# Antibody Fv design against an aromatic ring hydroxylase

Target, an aromatic ring hydroxylase or one domain of it: MIDLDEVRERLKEVFDPEIGINVVDLGLIYVIEETEQGTVHVEMTMTTPGCPAHDTLSQSVEWAAAHATGVSMVYVDVVWDPPWTPECMSEEARAQLRI

Starting Fv, numbered sequentially along each chain: VH: EVKLVESGGGLVKPGGSLKLSCAASGFTFSDYFMSWVRQTPEKRLEWVATISDGGSNTYSLDSVKGRFTFFRDNARNTLYLQMSSLRSEDTAMYFCSRFHGVESLDYWGQGTLVTVSS VL: DVLMTQTPLSLPVGLGDQASISCRSSQSLLQSNGDNYLEWYLQKPGQSPKLLIYKASNRYSGVPDRFSGSGSGTDFTLKISRVEAEDLGVYYCFQSLFLPPTFGGGTKLEIK

Every structure and binding effect described here is computed rather than measured.

## 1. VH G101F

The VH G101F variant is predicted to bind the target better and becomes the baseline. Gly101 in CDR-H3 makes no steady contact, whereas Phe101 packs against the target's Trp63, Ala66 and His67. Neighbouring VH Val102 gives up its contacts with Ala66 and His67, but an aromatic ring probably covers this helical face more effectively.

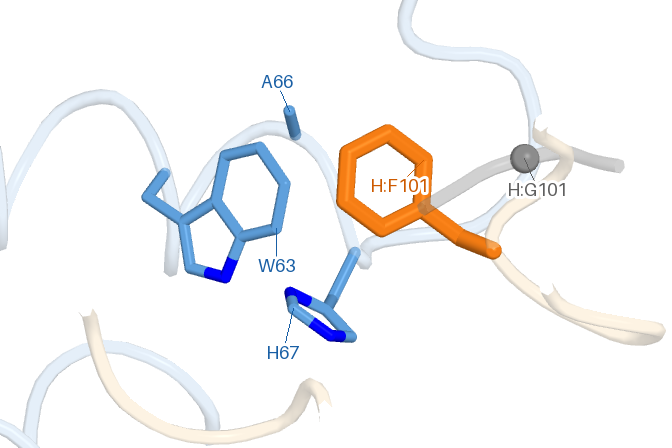
VH G101F near target Trp63, Ala66 and His67, with the old binder laid onto the new pose (old side chain gray, new orange, target blue). These views use one predicted model apiece and draw its polar contacts as dashes; the discussion ignores those that don't recur across predictions.

## 2. VH H100D + VL Y37L

According to the prediction, VH H100D + VL Y37L makes the binder better at holding the target, and both mutations join the baseline. Neither residue at CDR-H3 position 100 makes steady contact. In CDR-L1, Leu37 only grazes target His67, where tyrosine packed, while VL Leu99 picks up packing on Gln59. These contacts do not clearly explain the gain.

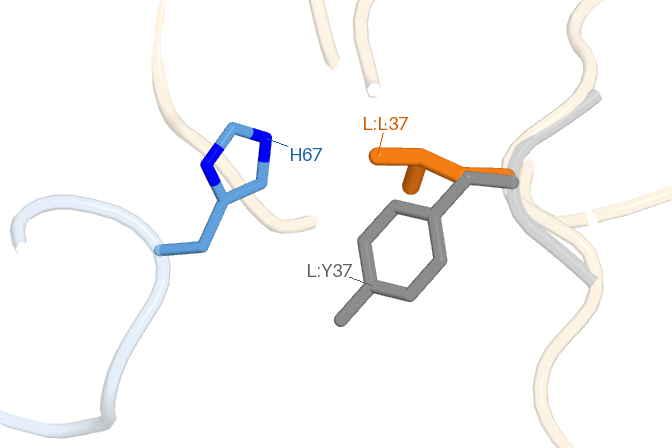
VL Y37L beside target His67.

## 3. VH D53L + F101I

Relative to the baseline, VH D53L + F101I makes the predicted interaction far weaker and is dropped. Leu53 in CDR-H2 packs on target Ser72, which aspartate only brushed. Ile101, however, keeps His67 and loses Trp63 and Ala66, and VL Ser32 loses its hydrogen bond to Arg10. The missing ring is a plausible cause, though the pair is not separated.

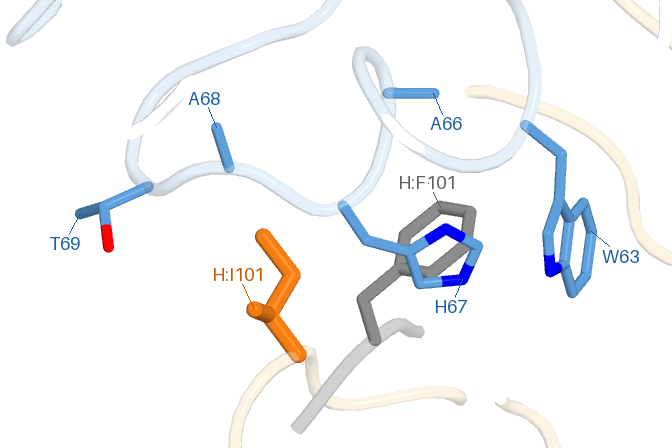
VH F101I with target Trp63, Ala66, His67, Ala68 and Thr69.

## 4. VL S32T + L99G

The VL S32T + L99G variant's modelled grip is far looser than before, so the baseline stays. In the baseline, Ser32 of CDR-L1 hydrogen-bonds to target Glu9 and Arg10, and Leu99 of CDR-L3 packs on Gln59 and Trp63. The variant cannot be placed reliably, leaving its contacts unknown. Glycine removes a hydrophobic side chain and threonine adds a branch; either could be responsible.

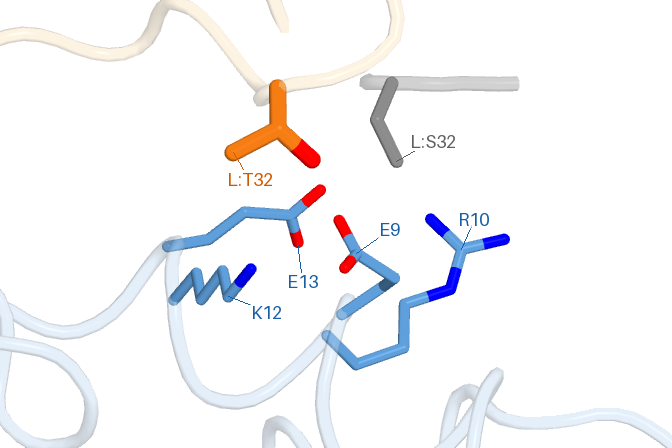
VL S32T near target Glu9, Arg10, Lys12 and Glu13.

## 5. VH N57E

VH N57E underperforms the baseline in the prediction and is not kept. Asn57 in CDR-H2 hydrogen-bonds to target Glu62 and the backbone of Val74. Glutamate loses these bonds and puts a negative charge near Glu62, so repulsion probably compounds the loss.

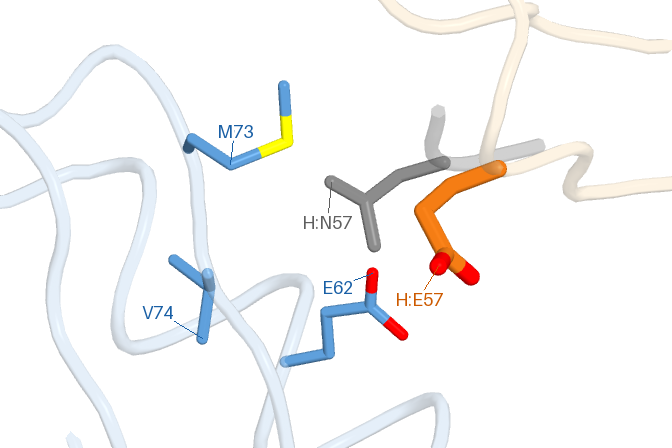
VH N57E beside target Glu62, Met73 and Val74.

## 6. VH T58V + VH F101P + VL F98H

For the VH T58V + VH F101P + VL F98H variant, the interface is predicted to bind worse, and the set is dropped. CDR-H2 position 58 loses its backbone hydrogen bond to target Gln59, while CDR-L3 position 98 stays marginal to Glu13 and Trp63. Pro101, like isoleucine, retains only His67. New packing elsewhere, including VH Phe33 on Ala66, apparently fails to compensate.

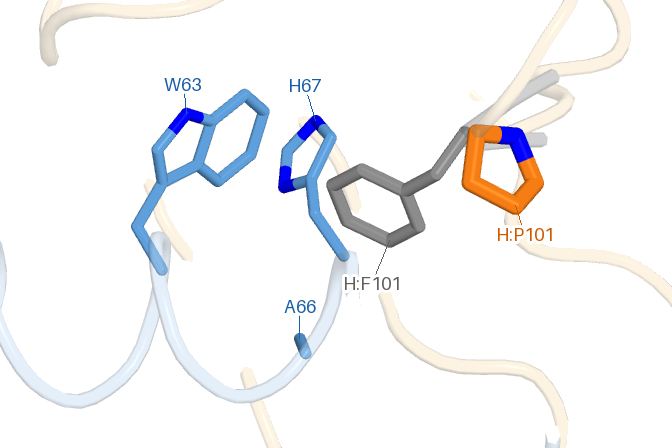
VH F101P with target Trp63, Ala66 and His67.

## 7. VH F99V

According to the prediction, VH F99V makes the binder far worse at holding the target, so Phe99 stays. This CDR-H3 ring packs on target Trp63; valine makes no steady contact. The pose shifts, bringing VH Trp47 against Trp63 but taking VH Phe101 off Trp63 and Ala66, and VH Thr58 off Gln59. Phe99 therefore seems to help seat the wider interface.

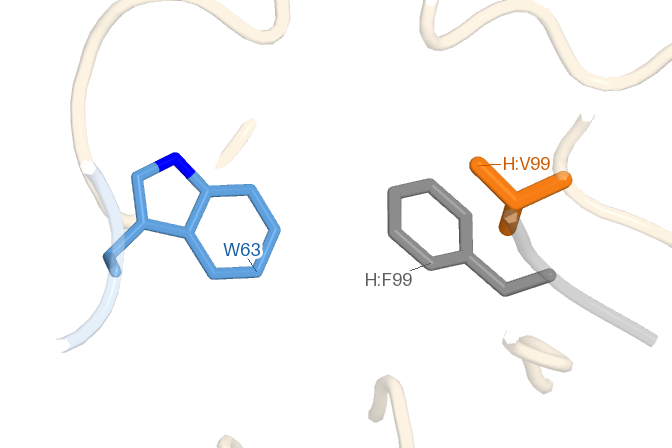
VH F99V beside target Trp63.

## 8. VL L99S

Relative to the baseline, VL L99S weakens the computed interaction and is set aside. Serine still touches target Trp63 and replaces leucine's packing on Gln59 with a hydrogen bond. VH Ser60 and Asp62 gain bonds too, but VH Thr58, VH Tyr59 and VL Ser32 lose theirs to Gln59, Glu62 and Glu9, respectively. Leucine's nonpolar bulk may support that original arrangement.

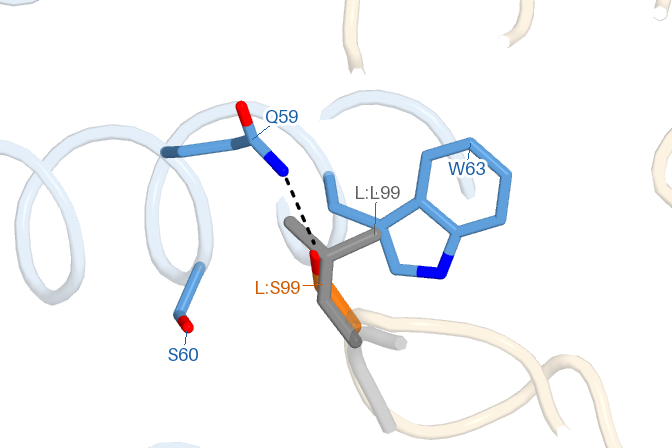
VL L99S with target Gln59, Ser60 and Trp63.

## 9. VL L97P

The VL L97P variant's predicted grip is far looser than before, and the baseline is unchanged. Leu97 in CDR-L3 only skims target Glu13, Trp63 and His67, and proline skims the last two. VL Ser32 also loses its bonds to Glu9 and Arg10. Proline restricts the backbone and lacks an amide hydrogen, so it may disturb the neighbouring loops.

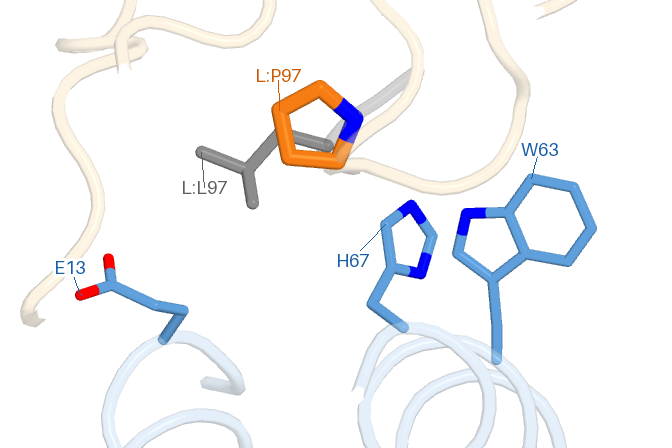
VL L97P near target Glu13, Trp63 and His67.

## 10. VH N57D + Y59T + F101Q

VH N57D + Y59T + F101Q falls far short of the baseline in the prediction and is discarded. No dependable pose emerges. The set replaces Asn57 with an acid where it faced target Glu62, and removes both the Phe101 ring and CDR-H2 Tyr59, which bonds to Glu62 and packs on Glu62 and Trp63. Any of these could contribute.

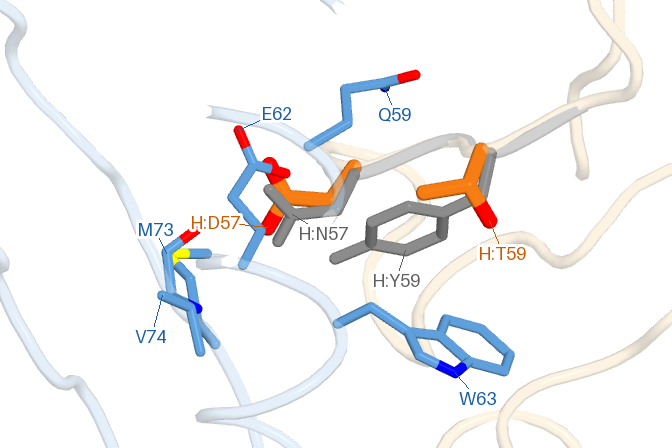
VH Y59T and N57D, laid onto the earlier design's pose, with target Gln59, Glu62, Trp63, Met73 and Val74.

## 11. VH S52N + VH D53P + VL S96A

The VH S52N + VH D53P + VL S96A variant is predicted to bind better and becomes the baseline. In CDR-H2, Asn52 reaches the backbone of target Ser72 with a hydrogen bond that serine lacked. Pro53 and VH Phe33 now pack on Ser72, although VH Asn57 releases Glu62. In CDR-L3, Ala96 preserves the backbone bonds to Trp63 and His67, which need no serine hydroxyl. Closer engagement of the Ser72 loop is the likeliest explanation, but no mutation is isolated.

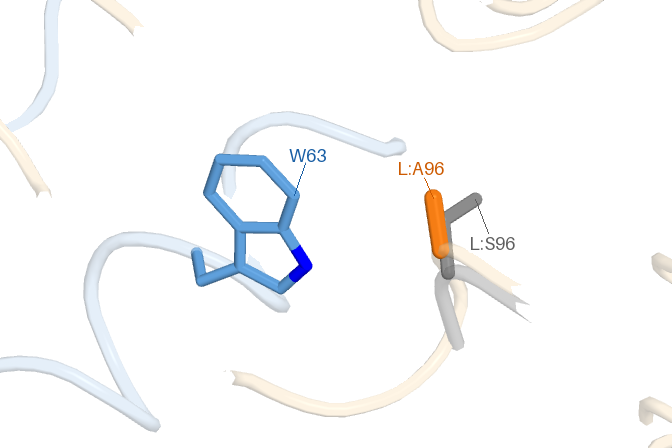
VL S96A beside target Trp63.

## 12. VL L99K

According to the prediction, VL L99K makes the binder worse at holding the target, so leucine stays. Like serine, lysine touches target Trp63 and hydrogen-bonds to Gln59, and again VH Thr58 and Tyr59 lose their bonds to Gln59 and Glu62. A polar contact here appears to come at the heavy chain's expense.

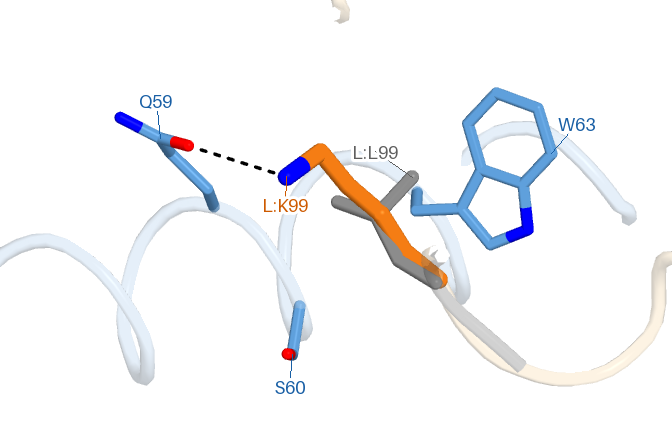
VL L99K with target Gln59, Ser60 and Trp63.

## 13. VL Q31W + A96W + L97R

Relative to the baseline, VL Q31W + A96W + L97R makes the predicted interaction far weaker and is dropped. CDR-L1 Trp31 extends glutamine's packing on target Arg10 to Glu13, Ala64 and His67, and Arg97 forms a salt bridge with Glu13. Trp96 trades the backbone bond to His67 for packing, while VL Ser32 leaves Glu9 for Glu13 and VH Phe33 leaves Ser72. Crowding is possible, but the contacts alone do not explain so large a decline.

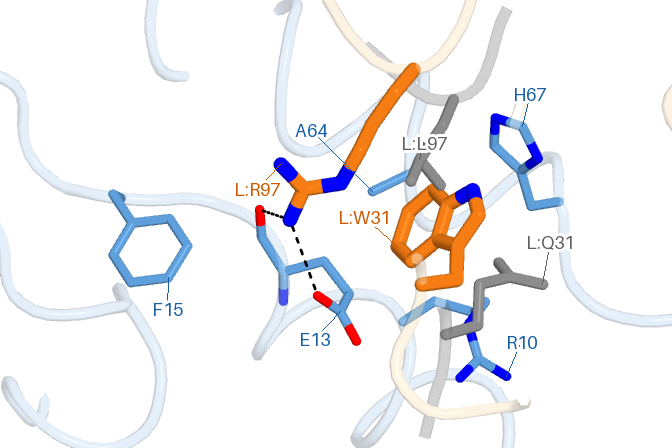
VL Q31W and L97R with target Arg10, Glu13, Phe15, Ala64 and His67.

## 14. VH P53D + VL L97F

The VH P53D + VL L97F variant's modelled grip is looser than before, and neither mutation is kept. Restoring Asp53 reduces packing on target Ser72 to a glancing touch. Phe97 packs on Glu13, but VL Ser32 loses Glu9, as in the other variants that replace Leu97. Either change could account for the result.

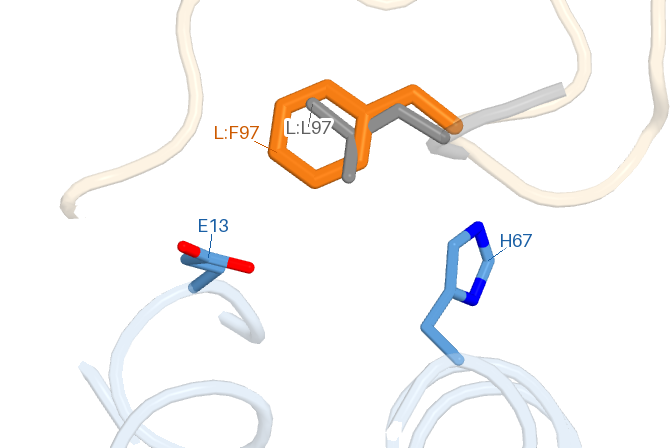
VL L97F near target Glu13 and His67.

## 15. VH T50A + N52L

VH T50A + N52L underperforms the baseline in the prediction and is not carried forward. In CDR-H2, Ala50 packs on target Trp63 as threonine does. Leu52 exchanges the hydrogen bond to the Ser72 backbone for packing on Ala66, Ser72 and Met73. Although VH Gly54 now bonds to Ser72, VH Phe101 leaves Trp63 and VH Thr58 loses Gln59, suggesting that the new contacts displace more useful ones.

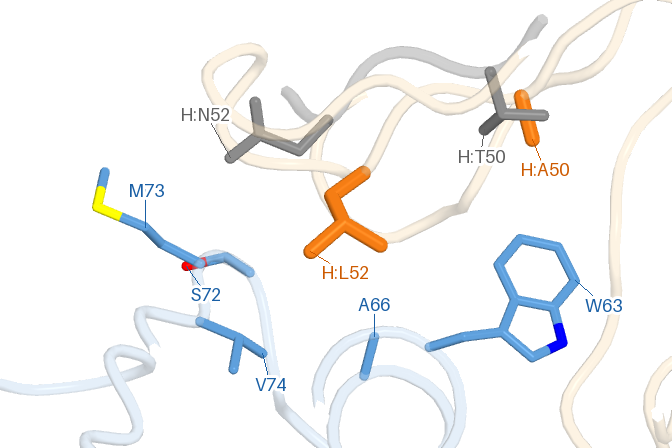
VH N52L and T50A with target Trp63, Ala66, Ser72, Met73 and Val74.

## The resulting design

The best design comes from trial 11 and carries VH S52N + D53P + H100D + G101F and VL Y37L + S96A. Its interface is modelled with confidence, and it is predicted to bind far better than the starting Fv.

Final sequence: VH: EVKLVESGGGLVKPGGSLKLSCAASGFTFSDYFMSWVRQTPEKRLEWVATINPGGSNTYSLDSVKGRFTFFRDNARNTLYLQMSSLRSEDTAMYFCSRFDFVESLDYWGQGTLVTVSS VL: DVLMTQTPLSLPVGLGDQASISCRSSQSLLQSNGDNLLEWYLQKPGQSPKLLIYKASNRYSGVPDRFSGSGSGTDFTLKISRVEAEDLGVYYCFQALFLPPTFGGGTKLEIK

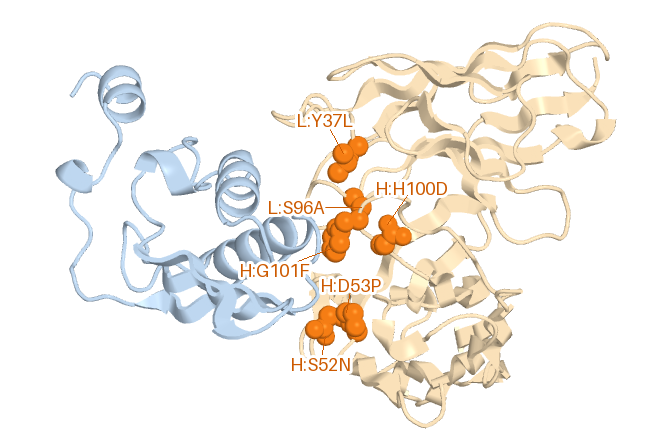
The final complex, with the target pale blue, the binder pale orange and side chains that differ from the start as orange spheres.

## What the predictions favor

The predictions favor aromatic and nonpolar cover on the target helix bearing Trp63, Ala66 and His67. Single mutations support phenylalanine at VH 99 and 101 and leucine at VL 99. VH Thr50, VH Tyr59 and VL Pro101 also pack on Trp63, while a small residue at VL 96 offers backbone bonds to Trp63 and His67.

Around this core, the favored design uses neutral polar groups: VH Asn52 and Asn57 for the backbones of target Ser72 and Val74, VH Tyr59 for Glu62, and VL Ser32 for Glu9 and Arg10. VH Phe33 and Pro53 pack on Ser72, and the VH Thr58 backbone and VH Lys65 hold Gln59. Support for these choices comes mostly from combined mutations or the modelled contacts.

The predictions argue against an acid at VH 57, a polar residue at VL 99, proline at VL 97, and losing either CDR-H3 phenylalanine. Added bulk or new bonds deserve caution whenever they displace contacts that already hold the pose.